Designing an antibody Fv against a Rhizobium DUF982 protein

The target is a DUF982 domain-containing protein from Rhizobium: MFSTGDWTFGLEIWLPGIPNPIDIRGTDEASALLAEKWPVTFGSAFERALSTCAAVLDGTMPPDSAKRALIDAAEAVGIPWMDRVYHVPSRSDVAARSSSINYSH

The starting Fv, numbered sequentially along each chain, is: VH: QVQLVQSGAEVKKPGASVKVSCKAFGYTFTDYGMHWVRQAPGQGLEWVGWINPDSGNTNYAQKFQGRVTMTRDTSISTAYMELSRLRSDDTAVYYCARGDYSDTYSDIWGQGTMVTVSS VL: DIQMTQSPSSVSASVGDRVTIACRASESVITLLNWYQQRPGKAPQLLIYAASKLGSGVPSRFSGSGSGTDFTLTINSLQPEDFATYYCQQGLSLPLTFGGGTKLEIK

In silico complex, binder last:
Amino acid sequence: MFSTGDWTFGLEIWLPGIPNPIDIRGTDEASALLAEKWPVTFGSAFERALSTCAAVLDGTMPPDSAKRALIDAAEAVGIPWMDRVYHVPSRSDVAARSSSINYSH
Amino acid sequence: QVQLVQSGAEVKKPGASVKVSCKAFGYTFTDYGMHWVRQAPGQGLEWVGWINPDSGNTNYAQKFQGRVTMTRDTSISTAYMELSRLRSDDTAVYYCARGDYSDTYSDIWGQGTMVTVSS
Amino acid sequence: DIQMTQSPSSVSASVGDRVTIACRASESVITLLNWYQQRPGKAPQLLIYAASKLGSGVPSRFSGSGSGTDFTLTINSLQPEDFATYYCQQGLSLPLTFGGGTKLEIK
Repeated sequence: MFSTGDWTFGLEIWLPGIPNPIDIRGTDEASALLAEKWPVTFGSAFERALSTCAAVLDGTMPPDSAKRALIDAAEAVGIPWMDRVYHVPSRSDVAARSSSINYSH
Repeated sequence: QVQLVQSGAEVKKPGASVKVSCKAFGYTFTDYGMHWVRQAPGQGLEWVGWINPDSGNTNYAQKFQGRVTMTRDTSISTAYMELSRLRSDDTAVYYCARGDYSDTYSDIWGQGTMVTVSS
Repeated sequence: DIQMTQSPSSVSASVGDRVTIACRASESVITLLNWYQQRPGKAPQLLIYAASKLGSGVPSRFSGSGSGTDFTLTINSLQPEDFATYYCQQGLSLPLTFGGGTKLEIK
């Protein structure tokens, strides 16, 4: 039985016709995106992404499997994506940041 | 190395059925969808339908709904298309074509199977 | 259904020429537009996918462009082996649909 929680790293996806990226943190959000907003709703990559999300939510696959399947579905139809990595300021970052600030979203 | 090999030509009478096979070589059969596309003599290409070999899920063009059945046997890496209640305007070359991972285009095509329907 | 209109239906050109073929979709297909080459008596072969990406082993003299509804296939420096019929195909929605084809004849 695998965890059903968030992915190791989040994902940003740029859907056609939507100017801002969509931030996806985990499998429930990925499943909703596929069901509600995906531009191509047929084919092996799409079906595999849905079935992998279902398996992750059932606890029979690890959460990052759904992230990989969503990325594969995005690449299959030319949807841009990028990893979302959080940068949390450290004590040394705060002390040194008179010139800049880096924050996670 | 990667190829699709289809069954041989068929001659049928109106009202009969035909079943065309498409055997896959050189790749994992269940990783890619299979399209079926036909071409009447001297005409363009017409999509018939698609099957996901992993799940067995299918989608058919509306004009074939109720007359076409697409199946597969994963143990021998073979897809099938059966068309029933044949008419003379079903005379065409029938191609199987492997979809890409998205199934939005086809990168490998079978050699085609001529199906002739004549009274 | 998304209708695909190709033009011209045929074209005659000489070896070394630059040839363009147009494809128009009845509604936006984003960049999910593909091109196939079909030589007489043979199965179609993938040429261009996703509007502009070359299929495996396809010579660089072939290029595709466009997005939305209007797409172009270009053959730079036409070769004798390019004598064929060319089809566009949209991959956005089922049923998948093809243009009517453009027959390229080499003088």

All structures and binding effects here, however plausible, are computed rather than measured.

When heavy Tyr32Asn is introduced into the starting design, predicted binding improves. In CDR-H1, tyrosine and asparagine alike only graze target Ser44, so the local contacts don't explain the gain. Elsewhere, heavy Ser55 gains a hydrogen bond to target Glu47, and light Leu32 comes away from target Val77. This design becomes the parent.

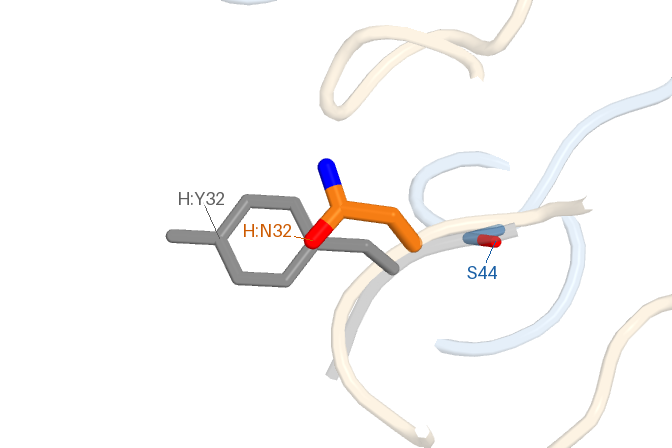
Heavy Tyr32Asn beside target Ser44, with the old side chain gray, the new one orange and the target blue. These views use one predicted model apiece and draw its polar contacts as dashes; the text goes by what most predictions agree on, which may be fewer bonds.

Light Leu94Asp probably leaves the Fv binding far less tightly, going by the prediction. The CDR-L3 leucine rests against target Phe42, whereas the aspartate variant cannot be placed reliably on the target. A carboxylate is costly to pull out of water and likely makes a poor partner for a phenyl ring. The parent keeps its leucine.

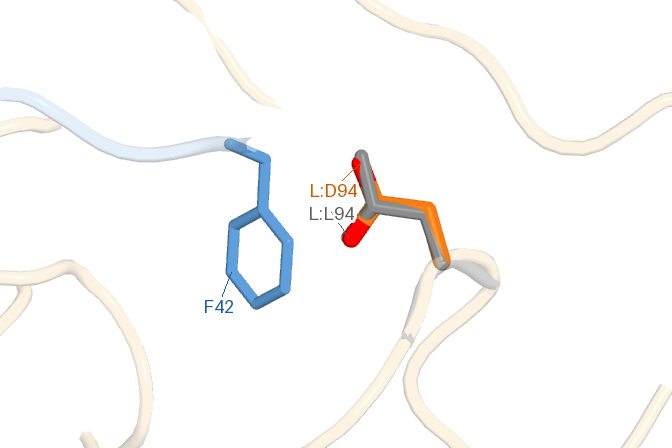
Light Leu94Asp, overlaid on the parent's pose, with target Phe42.

For binding to the target, heavy Asp54Ile is predicted to be detrimental. The CDR-H2 aspartate forms a salt bridge with target Arg48, which isoleucine only brushes. Target Glu47 also loses its hydrogen bond from heavy Ser55 and its packing with heavy Asn57. A negative charge seems useful here, and the aspartate stays.

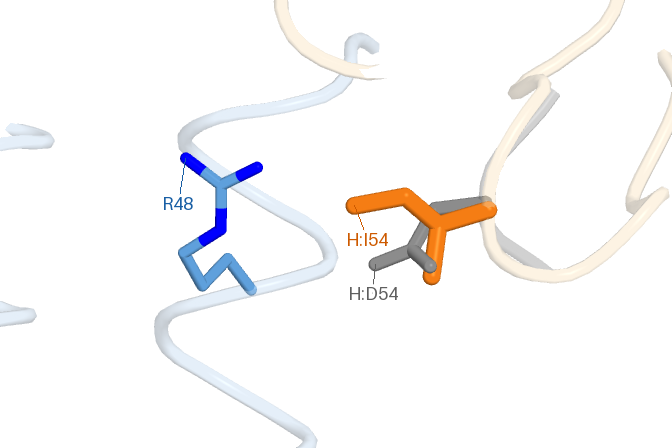
Heavy Asp54Ile with target Arg48.

When heavy Trp50Asn, heavy Ser102Ile and light Gly91Leu enter the parent together, modelled binding is greatly weakened. In the parent, heavy Trp50 lies against target Gly43 and Glu47, heavy Ser102 meets target Ala76, and light Gly91 skims target Val40 and Phe42. The variant has no dependable binding geometry. Removing a broad ring or adding bulk at small positions could be responsible, but the effects can't be separated. None of the changes is kept.

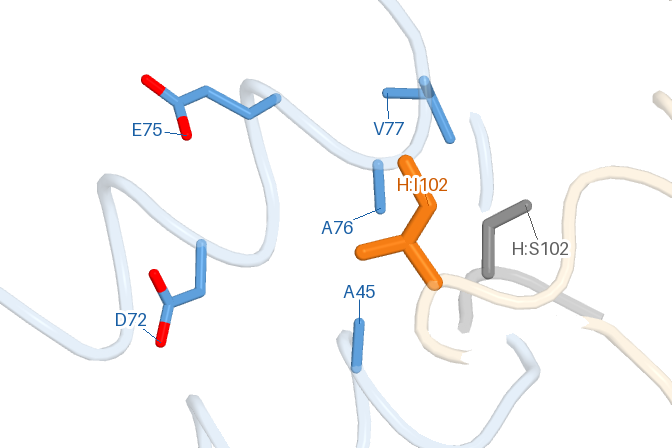
Heavy Ser102Ile, overlaid on the parent's pose, with target Ala45, Asp72, Glu75, Ala76 and Val77.

Light Leu94Pro is expected to leave the Fv binding less tightly. Proline still contacts target Phe42 as leucine does, though heavy Thr104 loses its packing against that ring. Being nonpolar may explain why proline fares better than aspartate, while its short, rigid ring may fit less well than leucine. The parent stands.

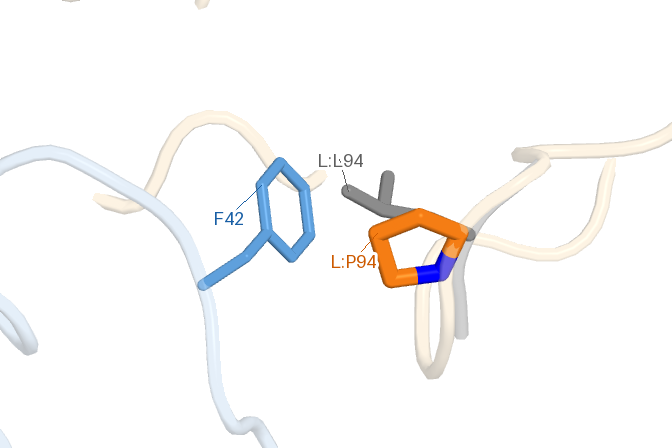
Light Leu94Pro with target Phe42.

For predicted binding, heavy Asn52Thr is harmful. The CDR-H2 asparagine hydrogen bonds to target Glu47, while threonine merely sits against it, and heavy Trp50 loses its contact with the same glutamate. Threonine's hydroxyl presumably lacks the reach of the amide, so the asparagine is retained.

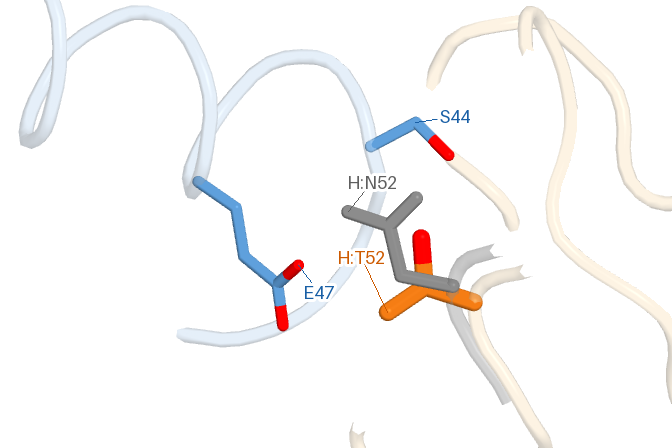
Heavy Asn52Thr with target Ser44 and Glu47.

When heavy Thr104Trp is made in the parent, computed binding falls sharply. The CDR-H3 threonine nestles against target Phe42, and with tryptophan no convincing complex emerges. An indole might look like a good partner for phenylalanine, but there is probably too little room for it. The change is dropped.

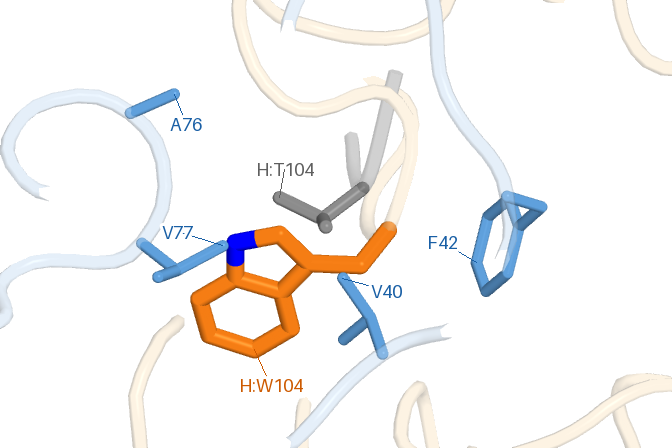
Heavy Thr104Trp with target Val40, Phe42, Ala76 and Val77.

Together, heavy Asn57Tyr, heavy Tyr101Val and light Leu94Met are expected to leave the Fv binding much less tightly. Heavy Asn57 hydrogen bonds to and lies against target Glu47, which the new tyrosine hardly reaches. Heavy Tyr101, in CDR-H3, covers target Ala45, Arg48 and Asp72 and hydrogen bonds to that arginine. Valine trades these for contact with target Ala76, preserving the backbone hydrogen bond to target Ala45.

Light Met94 still meets target Phe42, while heavy Thr104 picks up target Val40 and heavy Trp50 loses target Glu47. No single change can be blamed, and all three are discarded.

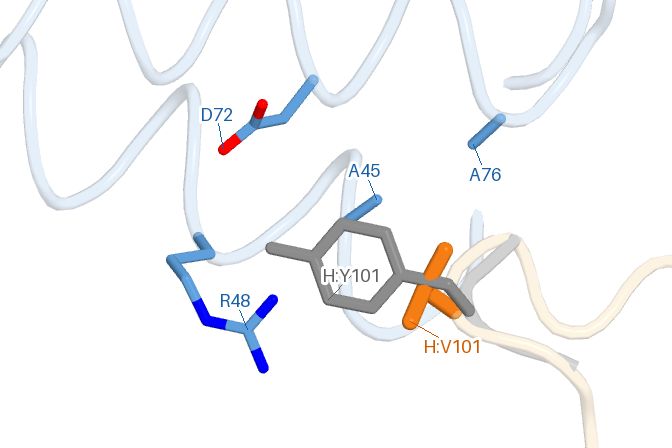
Heavy Tyr101Val with target Ala45, Arg48, Asp72 and Ala76.

For binding, heavy Gly33Ser is predicted to be severely detrimental. This CDR-H1 glycine hydrogen bonds through its backbone to target Ser44, and the serine variant finds no well-defined position on the target. Such a close approach may leave no space for a side chain. Glycine stays.

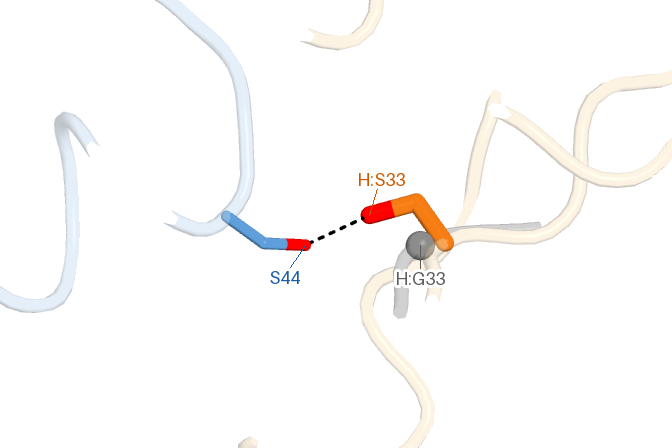
Heavy Gly33Ser with target Ser44.

When heavy Asp103Leu goes into the parent, predicted binding is much weaker. The CDR-H3 aspartate lies against target Gly43 and hydrogen bonds to both the backbone and the side chain of target Ser44. Leucine's side chain cannot make those bonds, which may be why its complex is uncertain. The parent is unchanged.

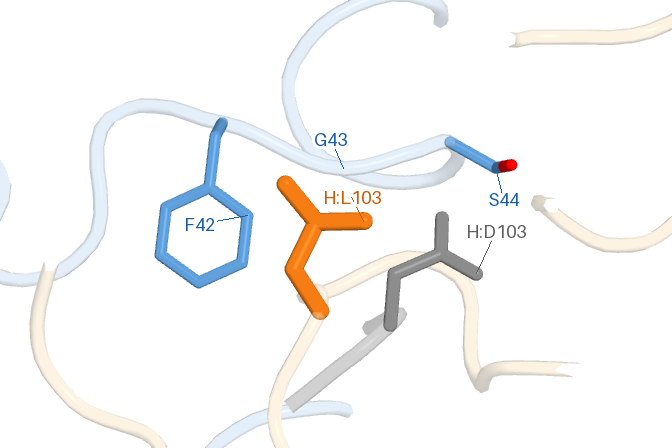
Heavy Asp103Leu, overlaid on the parent's pose, with target Phe42, Gly43 and Ser44.

Heavy Asp103Thr probably loosens binding a great deal, as modelled. Threonine can hydrogen bond, yet it gives no trustworthy complex either and is not kept. Polarity alone appears insufficient, and target Ser44 may need the shape or charge of the carboxylate.

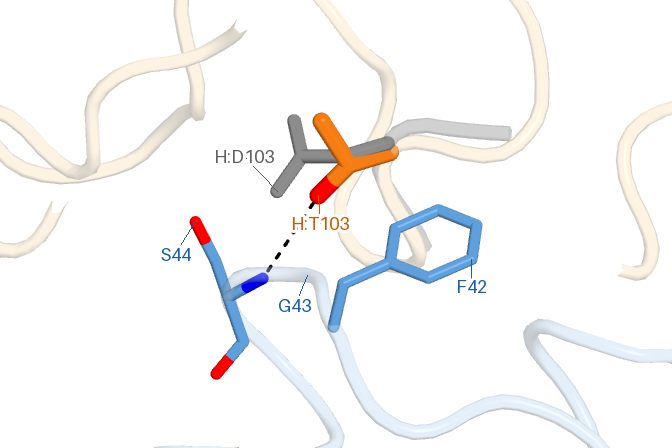
Heavy Asp103Thr with target Phe42, Gly43 and Ser44.

For computed binding, heavy Gly33Asn is very damaging. Where glycine allows the backbone bond to target Ser44, asparagine leaves the whole placement in doubt, as serine does. This suggests that the position needs either glycine's small size or its backbone freedom, and the parent keeps it.

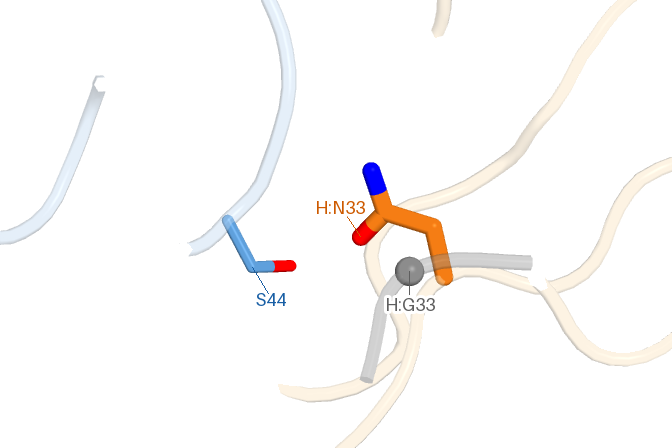
Heavy Gly33Asn with target Ser44.

When heavy Pro53Ile, Asp54Glu and Tyr101Lys are introduced together, predicted binding is improved. Neither residue at heavy position 53 contacts the target consistently. Heavy Glu54 maintains the salt bridge to target Arg48 with a longer side chain. Heavy Lys101 keeps the backbone bond to target Ala45 but gives up the tyrosine's packing and its hydrogen bond to target Arg48, so those seem dispensable in this setting.

Elsewhere, heavy Thr104 gains contact with target Val40, while target Glu47 loses its bond from heavy Ser55 and its packing with heavy Asn57. The contacts don't readily explain the gain, and no one change can take the credit. All three carry forward as the new parent.

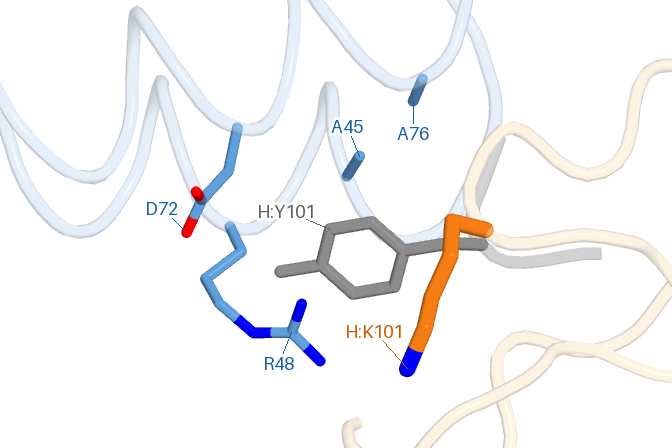
Heavy Tyr101Lys with target Ala45, Arg48, Asp72 and Ala76.

Heavy Thr104Asn is expected to leave the Fv holding the target less tightly. Threonine now sits against target Val40 and Phe42, whereas asparagine makes only glancing contact with target Phe42, Ala76 and Val77. Given the tryptophan result too, this nonpolar patch seems to prefer a compact residue with some hydrophobic surface. Threonine remains.

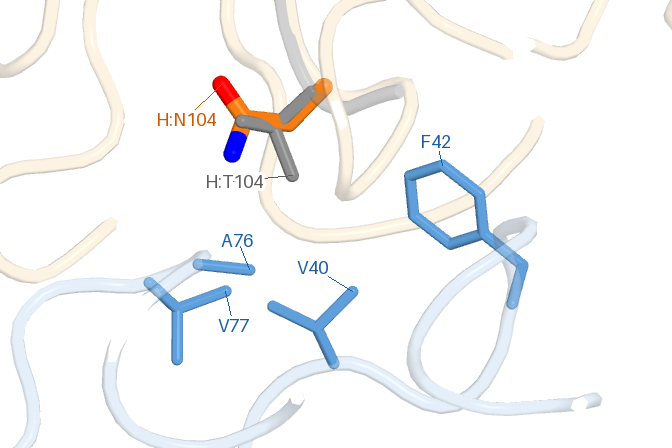
Heavy Thr104Asn with target Val40, Phe42, Ala76 and Val77.

For binding, the combination of heavy Ser55His, Ser102Val and Asp103Asn is predicted to be strongly detrimental. In the parent, heavy Ser55 scarcely contacts target Glu47, heavy Ser102 rests on target Ala76 and bonds to its backbone, and heavy Asp103 holds target Ser44. The variant yields no reliable arrangement. Losing the aspartate would fit the earlier results, but valine also removes a bonding hydroxyl and histidine is untested alone. The set is rejected.

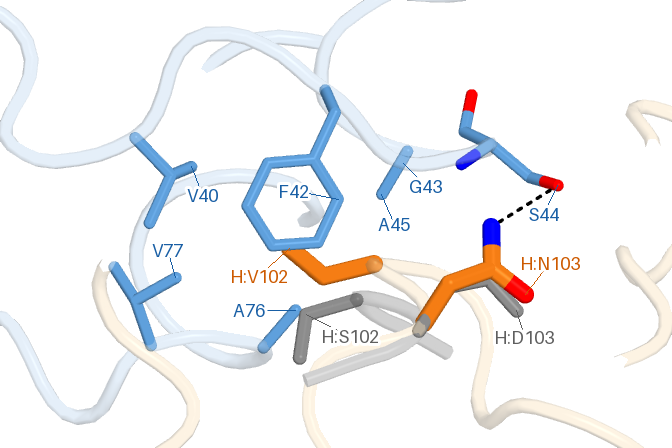
Heavy Ser102Val and Asp103Asn with target Val40, Phe42, Gly43, Ser44, Ala45, Ala76 and Val77.

When heavy Ser55Tyr is added to the parent, modelled binding improves. Where the CDR-H2 serine only grazes target Glu47, tyrosine lies across Glu47, Arg48 and Ser51 on the target helix. Glutamate and arginine have hydrocarbon stems that a flat ring can cover, and this plausibly outweighs the loss of packing between heavy Thr104 and target Phe42. The change is kept.

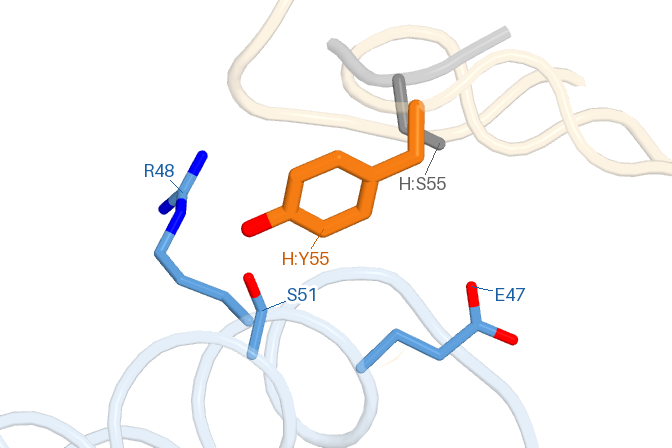
Heavy Ser55Tyr with target Glu47, Arg48 and Ser51.

The best design overall carries heavy Tyr32Asn, Pro53Ile, Asp54Glu, Ser55Tyr and Tyr101Lys, with the light chain unchanged. Its interface is modelled with confidence, and it is predicted to bind far better than the start: VH: QVQLVQSGAEVKKPGASVKVSCKAFGYTFTDNGMHWVRQAPGQGLEWVGWINIEYGNTNYAQKFQGRVTMTRDTSISTAYMELSRLRSDDTAVYYCARGDKSDTYSDIWGQGTMVTVSS VL: DIQMTQSPSSVSASVGDRVTIACRASESVITLLNWYQQRPGKAPQLLIYAASKLGSGVPSRFSGSGSGTDFTLTINSLQPEDFATYYCQQGLSLPLTFGGGTKLEIK

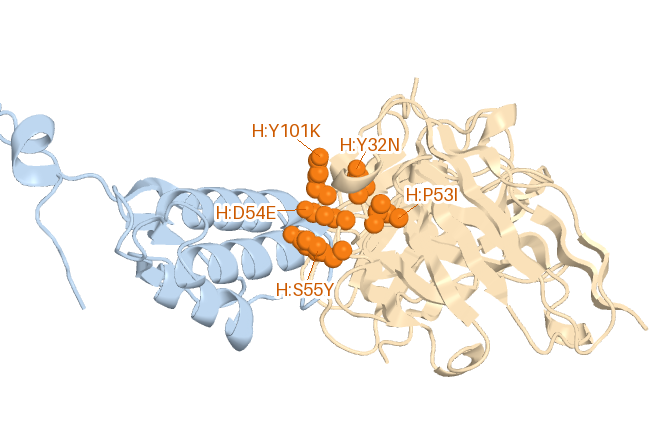
The whole final complex, with the target pale blue, the Fv pale orange and the side chains that differ from the start as orange spheres.

The predictions favor a binder that fits closely along the target from Phe42 to Arg48. Target Ser44 is best served by glycine at heavy 33 and aspartate at heavy 103. Around target Glu47 and Arg48, the favored arrangement has hydrogen-bonding amides at heavy 52 and 57, an acid at heavy 54 and aromatic rings at heavy 50 and 55, although positions 50 and 57 are never varied alone. Target Phe42 suits a nonpolar leucine at light 94, and light Ile30, which is untested, rests on target Pro16. Heavy 101 binds target Ala45 through its backbone, heavy Ser102 bonds to target Ala76, and asparagine is preferred to tyrosine at heavy 32.

The predictions argue against adding a side chain at heavy 33, replacing heavy Asp103, shortening heavy Asn52 or making heavy 54 hydrophobic. They also disfavor an acid or proline at light 94, and a bulky or more polar residue in place of heavy Thr104.